Designing a Minibinder for an Endozoicomonas HPr Family Protein

A histidine set in a loop marks the site considered here, amid hydrophobic side chains and arginines. The target is an HPr family phosphocarrier protein from an unclassified Endozoicomonas, and the sequence may represent just one domain. The binder is a helical protein of 75 residues. All structures and outcomes described here are computed, and none has been measured.

Target sequence: MLTLNLSNIFLNQSAENKLEVIELIGQKMVEAGYTAEAYTLGLKMREAISSTFLGNGIAIPHGTPNTRDAVIKTGVVILQFPRGVDWGDGEKVYMAVGIAACSNEHLQILRGLTRMLGNDELCSTLAKTENPQDVIDAINSPSREPELISEQRVPERVDSNSPFALKAMASGSVCPAPEKGMLSRVFTIFNSNGMHARPGKVFVSTIKPFESRIEVRNPDKSGAFINGKSLMKLLSLGITRGTTIEVKASGPDAQEAMDALEQAISEGLAE

Starting binder: MTPSKQAQLMLREFKSERVRLQVLQIYMLVPGAPDAEYDEAERRALETGRRVLSPEQYERFKRGTRELVRLARAQ

Backbone model:
Amino acid sequence: MLTLNLSNIFLNQSAENKLEVIELIGQKMVEAGYTAEAYTLGLKMREAISSTFLGNGIAIPHGTPNTRDAVIKTGVVILQFPRGVDWGDGEKVYMAVGIAACSNEHLQILRGLTRMLGNDELCSTLAKTENPQDVIDAINSPSREPELISEQRVPERVDSNSPFALKAMASGSVCPAPEKGMLSRVFTIFNSNGMHARPGKVFVSTIKPFESRIEVRNPDKSGAFINGKSLMKLLSLGITRGTTIEVKASGPDAQEAMDALEQAISEGLAE
Amino acid sequence: MTPSKQAQLMLREFKSERVRLQVLQIYMLVPGAPDAEYDEAERRALETGRRVLSPEQYERFKRGTRELVRLARAQ
């Protein structure tokens, strides 16, 4: 069973809307070392495609299938919203369980949530609890006696005012390491007509001198990576004003290529 | 056991049709699975959604399910 720890549970949070919840989950996942920043785009895409609301005030934000390679380590981030967050269709979320998984560990996590989903009183209690251990106990509680699980955690009765001592206790599965020399960054394109021929030529000419392989995707479309040094492929991505793209750079000068690209984009790709 | 068969066994644990919809969208869309598994996952999700969702909700759910299947296949 996937083991949760206290550093992944954030009680008494507030958010104006679903998008803020998702952005906060993405931030917490990056800070916890579970994902690269690009996974946050996957969280947004997945929720926009179809709601992750499970019922009983619980949602399970997670990424699209095509953002799995942004997961560094399998992990869960749990945010509690005692005042509730509107989730659409008249539903409110009091607990958002953010999921990053390298493989099919989603199934193990959902099995752990089953007891919560079938117990209205427990869900109501967890929506208001001030003790993050209550959340852990609810998710990790098997059909067997909870005492065995709690007893094995007693040495972990770490001082609750030492939040970062708990991050060493994270036990999620570790994804395969990224390729050596690989970097990933996201950029938002603000050119008024998007990535059309002129800014596309500047983009390509900026990165073409570097030895590194540069790949680009538009998560709002197919999400497939294409050769960023190919103008034809770059233009095919359908990048419009306000599109956030993901760029991967692999090779000996990947950092330099990425820095040059960031500068060119910040200068408006000659527009 | 394939991840799709594992997810199908988990469906038996859930009585709520709404939870079953989420299991079908999340856990049956394993990247790299055979086309037949994607077809079956989509079929089950749409059948369940038609029973549980309003017509307006169902149309959104149907589009979402098809998009998720497309993304999983492209991996």

That histidine is the target's H62. In the starting model, the binder's first helix lies against target residues S50 to L54 and H106 to T114. Its third helix reaches target R46, I49, P65 and D89. Each candidate carries substitutions in the binder and is compared with the parent, the best design so far.

1. Q22N, I26L and R70E together leave predicted affinity about the same. In the first helix, Q22 gives up its hydrogen bond to the target's S51 backbone and its packing on T52 and L54, while position 26 leaves target H106. Position 70 has no stable partner either way. The binder shifts and finds contacts with target S50, L54 and S143, which may compensate. The parent stays.

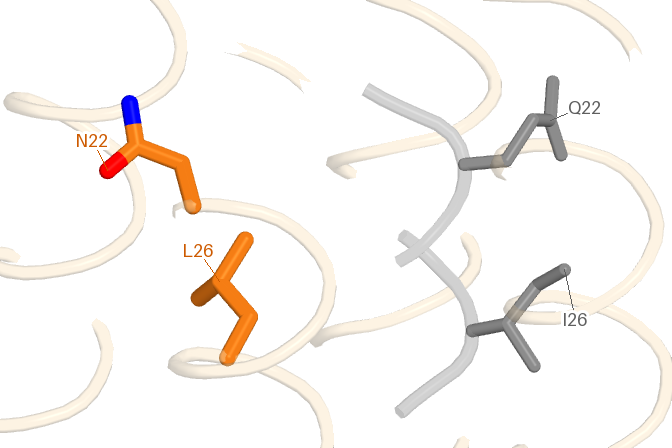
Q22N and I26L, with old side chains in gray and new ones in orange; target residues, blue in these close-ups, are too distant to be drawn here. Each close-up shows one of several predicted models, with close polar atoms joined by dashes; the text goes by what most predictions agree on, which may be fewer bonds.

2. The candidate with E67D, L68H and R70P underperforms in silico. These third-helix substitutions remove the packing of E67 on target I49 and of L68 on R46 and I49. In a different pose, the new proline just grazes target D220. Proline disrupts helices and histidine is more polar than leucine, but their effects cannot be separated here.

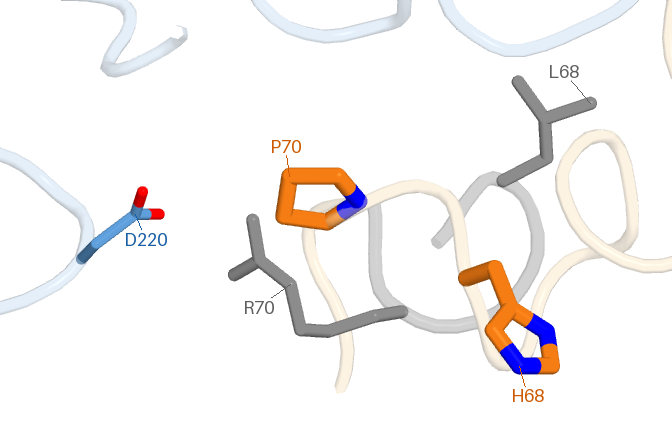
R70P and L68H, with target D220.

3. L68R alone is predicted to diminish binding sharply. The parent's leucine rests against target R46 and I49, whereas the candidate cannot be placed on the target with confidence. A positive charge is plausibly a poor replacement beside an arginine and a hydrophobic isoleucine.

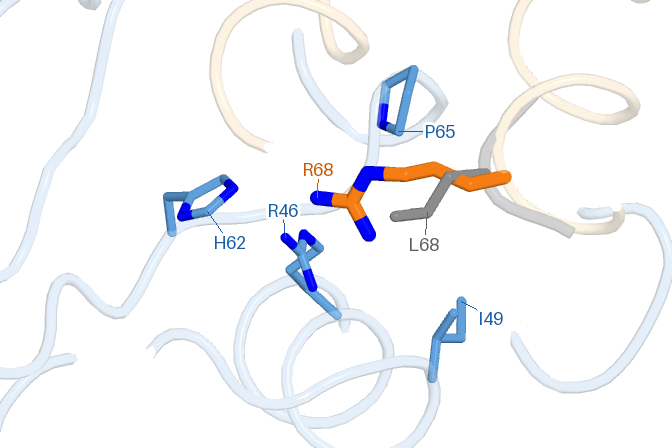
L68R laid onto the parent's pose, with target R46, I49, H62 and P65.

4. For Q57I, E67S and R70A, the predicted effect is roughly neutral. Binder position 57 loses its packing on target D89, position 67 leaves I49, and position 70 remains unengaged. A shift brings the first helix into new contacts with target N56, I60 and T114, perhaps offsetting those losses. The parent is retained.

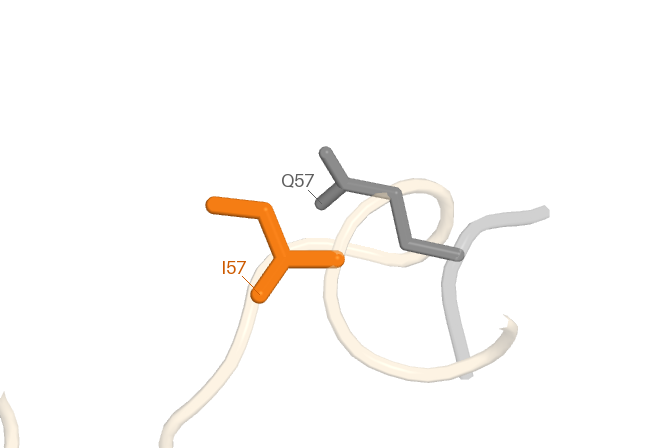
Q57I, with no target residue near enough to draw.

5. A72Y makes little difference to predicted affinity. The alanine in the third helix only brushes target P65, while the tyrosine packs against it in a different pose. Aromatic rings often sit well on proline, but this added contact brings no overall advantage and is not kept.

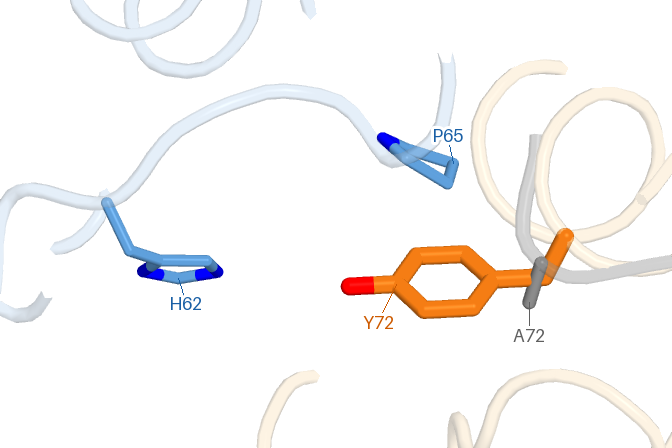
A72Y, with target H62 and P65.

6. With Q22L, the candidate performs on a par with the parent in silico. Leucine cannot make the glutamine's hydrogen bond to the target's S51 backbone, and it also loses T52 and L54. As the pose shifts, binder Q8, L24 and Y27 engage target F53, T114 and R46, respectively. The starting interface seems able to trade one set of contacts for another.

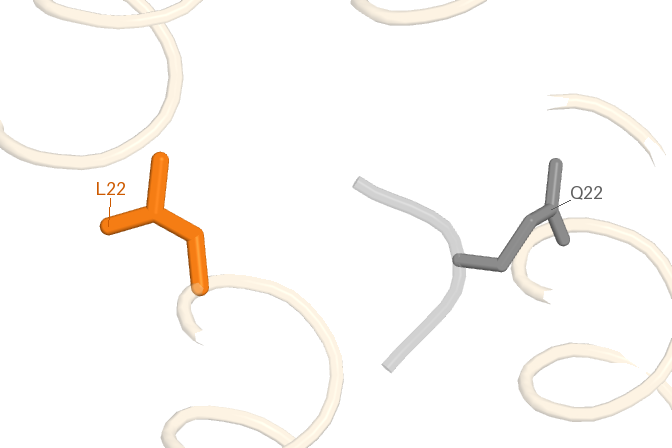
Q22L, with no target residue in drawing range.

7. V19A, Y27F and V30M are together predicted to boost binding. All lie in the first helix, and the pose shifts. Position 19 lightly touches target L54 and now L117 too, while position 27 still only skims L107. The clearest change is at position 30, where valine merely grazes target N104 but the longer, flexible methionine packs on N104 and L107. That reach may help, although no substitution is tested alone. All three pass into the new parent.

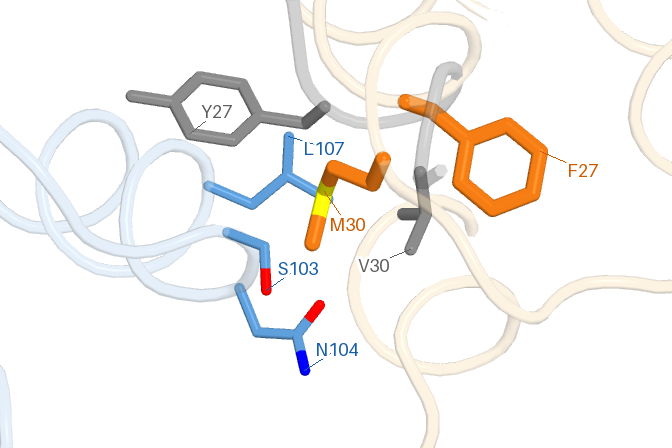
Y27F and V30M, with target S103, N104 and L107.

8. Predicted affinity is much lower with E13D, F27I and D35V. Binder position 13 keeps its salt bridge to target R111, and loop position 35 has no lasting contact before or after. Isoleucine at 27 loses the ring's light touch on target L107. In the shifted pose, binder F14 leaves L117 and I26 leaves H106 and L107. Poorer hydrophobic packing is a reasonable explanation, though no single substitution can be blamed.

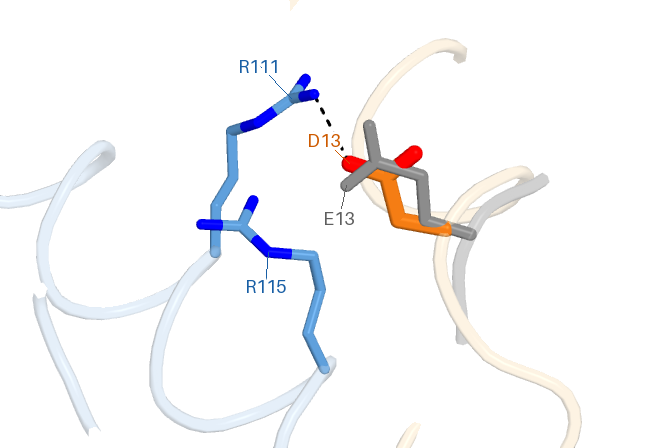
E13D, with target R111 and R115.

9. The P31G candidate outperforms its parent in silico. Proline at this first-helix position hardly touches target R68, and glycine makes similarly faint contact with R68 and S162. Larger changes occur elsewhere: binder Q22 hydrogen-bonds to the F53 backbone, L24 packs on R153 and I26 on L110, while Q6 and M10 lose packing around target L107. Removing the rigid ring may let the helix settle differently. This candidate becomes the parent.

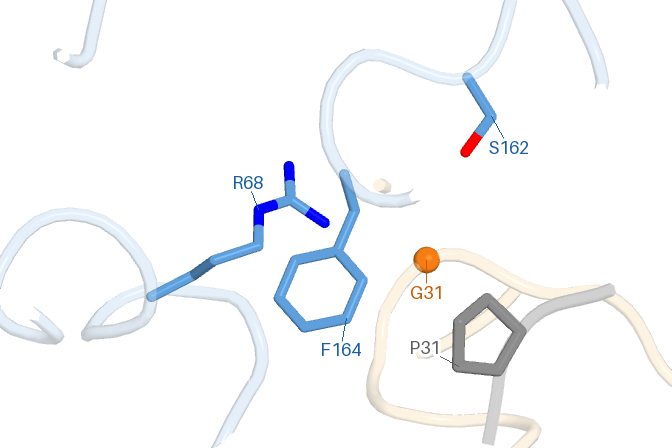
P31G, with target R68, S162 and F164.

10. R60D has essentially no predicted effect. It reverses a charge in the third helix and removes the salt bridge to target D89, so that ion pair appears to contribute little. The parent keeps its arginine.

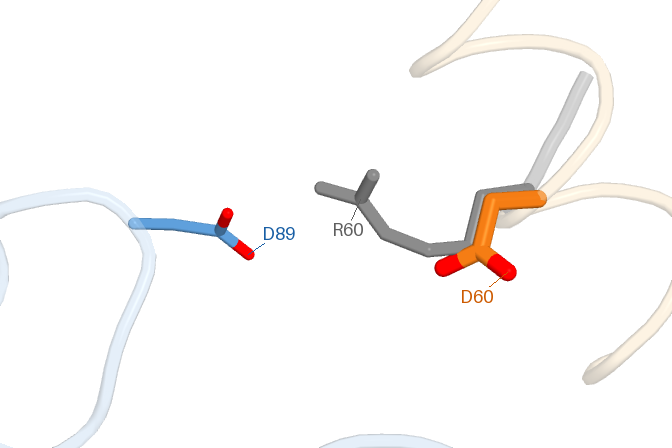
R60D, with target D89.

11. Combining R20Q, G31P and E67M has a strongly negative predicted effect. Position 20 lacks a stable partner in both models, and position 67 packs on target I49 in both. The restored proline packs on target R68. The binder shifts, recovering starting contacts with target R111 and T114, while L24 loses R153 and F27 loses L110 and R153. This fits a preference for glycine at 31, although R20Q and E67M may also contribute.

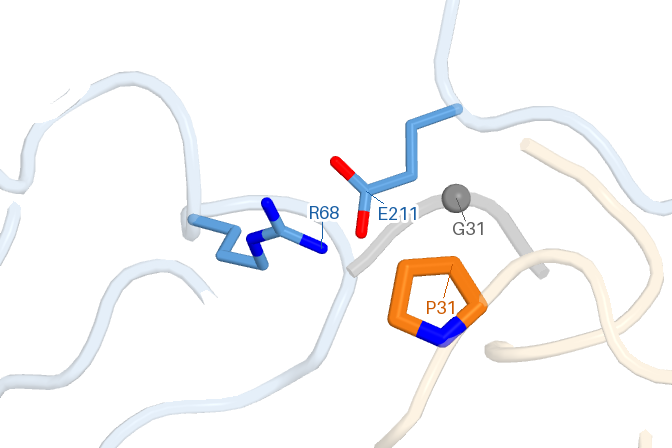
G31P, with target R68 and E211.

12. R20E by itself is predicted to diminish binding greatly. Neither side chain holds a steady contact from this first-helix position, so direct contacts do not explain the result. The pose shifts, separating binder A19 from target L54, L24 from R153 and F27 from L110, while some starting contacts return. The charge at position 20 may influence how the helix sits.

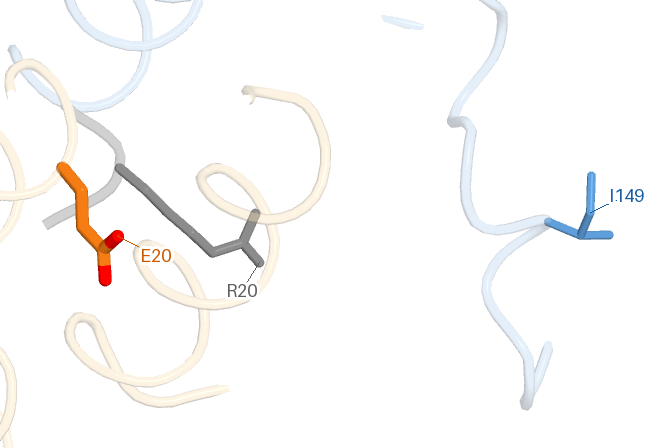
R20E, with target I149.

13. After E67I, predicted affinity is nearly unchanged. Glutamate and isoleucine both pack on target I49, and binder F27 loses its contact with L110. A hydrophobic side chain might seem the better match for I49, but it offers no net gain, and E67 stays.

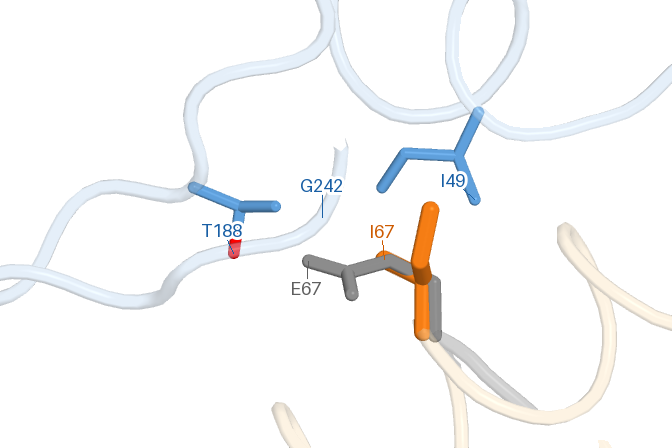
E67I, with target I49, T188 and G242.

14. A19L, M30N and L68W give a candidate that underperforms badly in silico. Leucine at 19 adds target T114 to the existing L54 contact. Asparagine at 30 exchanges methionine's packing on A101, S103 and H106 for packing on C102 and hydrogen bonds with target R68, C102 and S103. Tryptophan keeps target R46 but trades I49 for P65. Binder R18 gains backbone partners at F53 and L54, while Q22 loses F53 and F27 loses L110. The new hydrogen bonds apparently fail to repay the losses, and the cause cannot be assigned to one substitution.

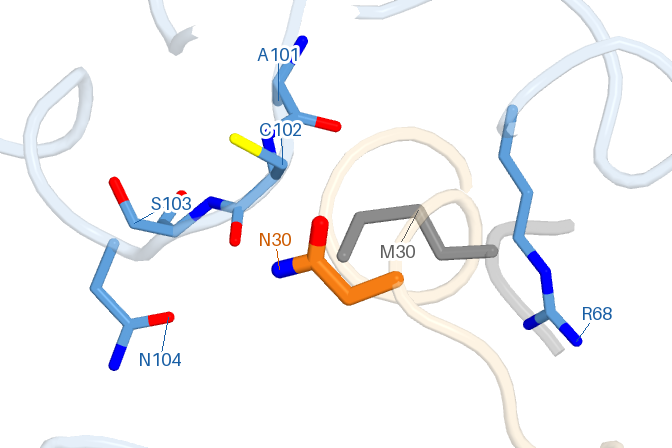
M30N, with target R68, A101, C102, S103 and N104.

15. The predicted effect of Q25R is positive. In the parent, this first-helix glutamine hydrogen-bonds to target R46. Arginine instead puts a like charge nearby, which would ordinarily be unfavorable, so the local contact does not account for the gain. The benefit may arise elsewhere: binder R18 packs on target F53, Q22 bonds to the S51 backbone and F27 packs on H106, although A19 leaves L54. Q25R is carried forward.

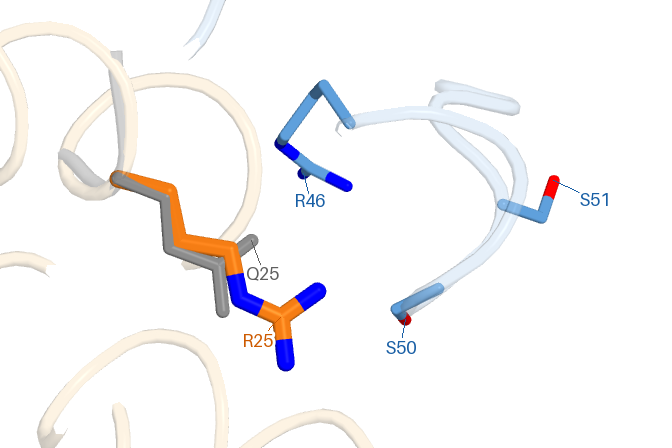
Q25R, with target R46, S50 and S51.

16. With R20I, L29V and L68F, predicted affinity is far lower. Binder R20, which now packs on target L148 and hydrogen-bonds to its backbone, gives way to an isoleucine lying on T114 in a different pose. The shorter valine at 29 retains only a trace of leucine's packing on target P65, and phenylalanine at 68 loses R46 and I49. Any of these losses could contribute.

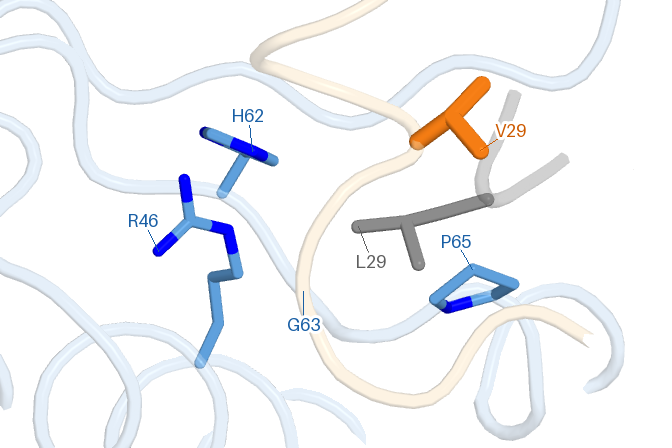
L29V, with target R46, H62, G63 and P65.

17. D35P leaves the predicted result much as it was. The binder's loop aspartate forms a salt bridge with target R153, whereas proline only brushes P155. Binder M30 gains packing on target G63, and Q75 loses a hydrogen bond to R68. The bridge seems dispensable, perhaps because binder E37 also pairs with R153 in the parent, which is retained.

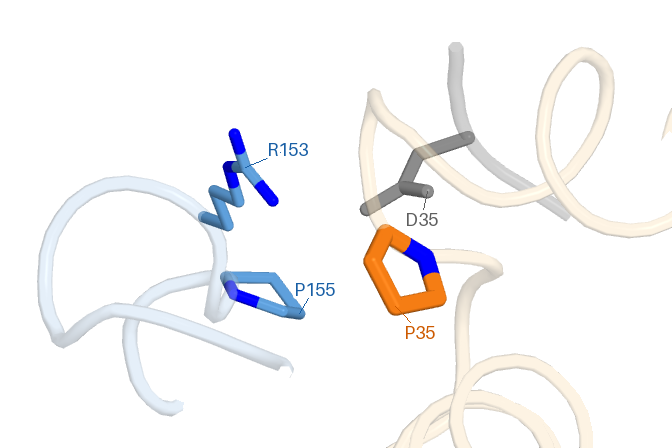
D35P, with target R153 and P155.

The best design is candidate 15, carrying V19A, Q25R, Y27F, V30M and P31G. It far outperforms the starting binder in silico, and its interface is modelled with confidence.

Final binder: MTPSKQAQLMLREFKSERARLQVLRIFMLMGGAPDAEYDEAERRALETGRRVLSPEQYERFKRGTRELVRLARAQ

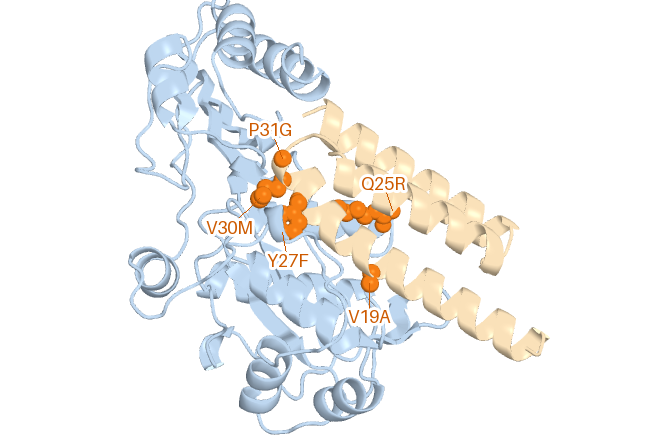
The final complex, with the target in pale blue, the binder in pale orange and side chains that differ from the start as orange spheres.

The predictions favor a hydrophobic face on the binder's first helix. V23 and L24 cover target I149, I26 meets H62, I99 and L110, and L29 rests on P65. An aromatic F27 spans N104, H106, L107, L110 and R153, while a long, flexible M30 lies along A101 to S103. The evidence for positions 27 and 30 comes from combined substitutions. Glycine is preferred to proline at 31.

Around this face, the models favor arginine at binder positions 20 and 25, the first bonding to the target's L148 backbone and the second apparently helping indirectly. Q22 bonds to target R46 and the S51 and F53 backbones, though it is replaceable in the starting design. In the third helix, leucine at 68 suits target R46 and I49, while position 67 is more permissive. The salt bridges from binder D35 and R60 can each be lost at little predicted cost.

The clearest things to avoid are glutamate at binder position 20 and arginine at 68, each strongly unfavorable alone in the predictions. Every other replacement tried at these positions also belongs to an underperforming candidate, as does every change that displaces F27, M30 or G31.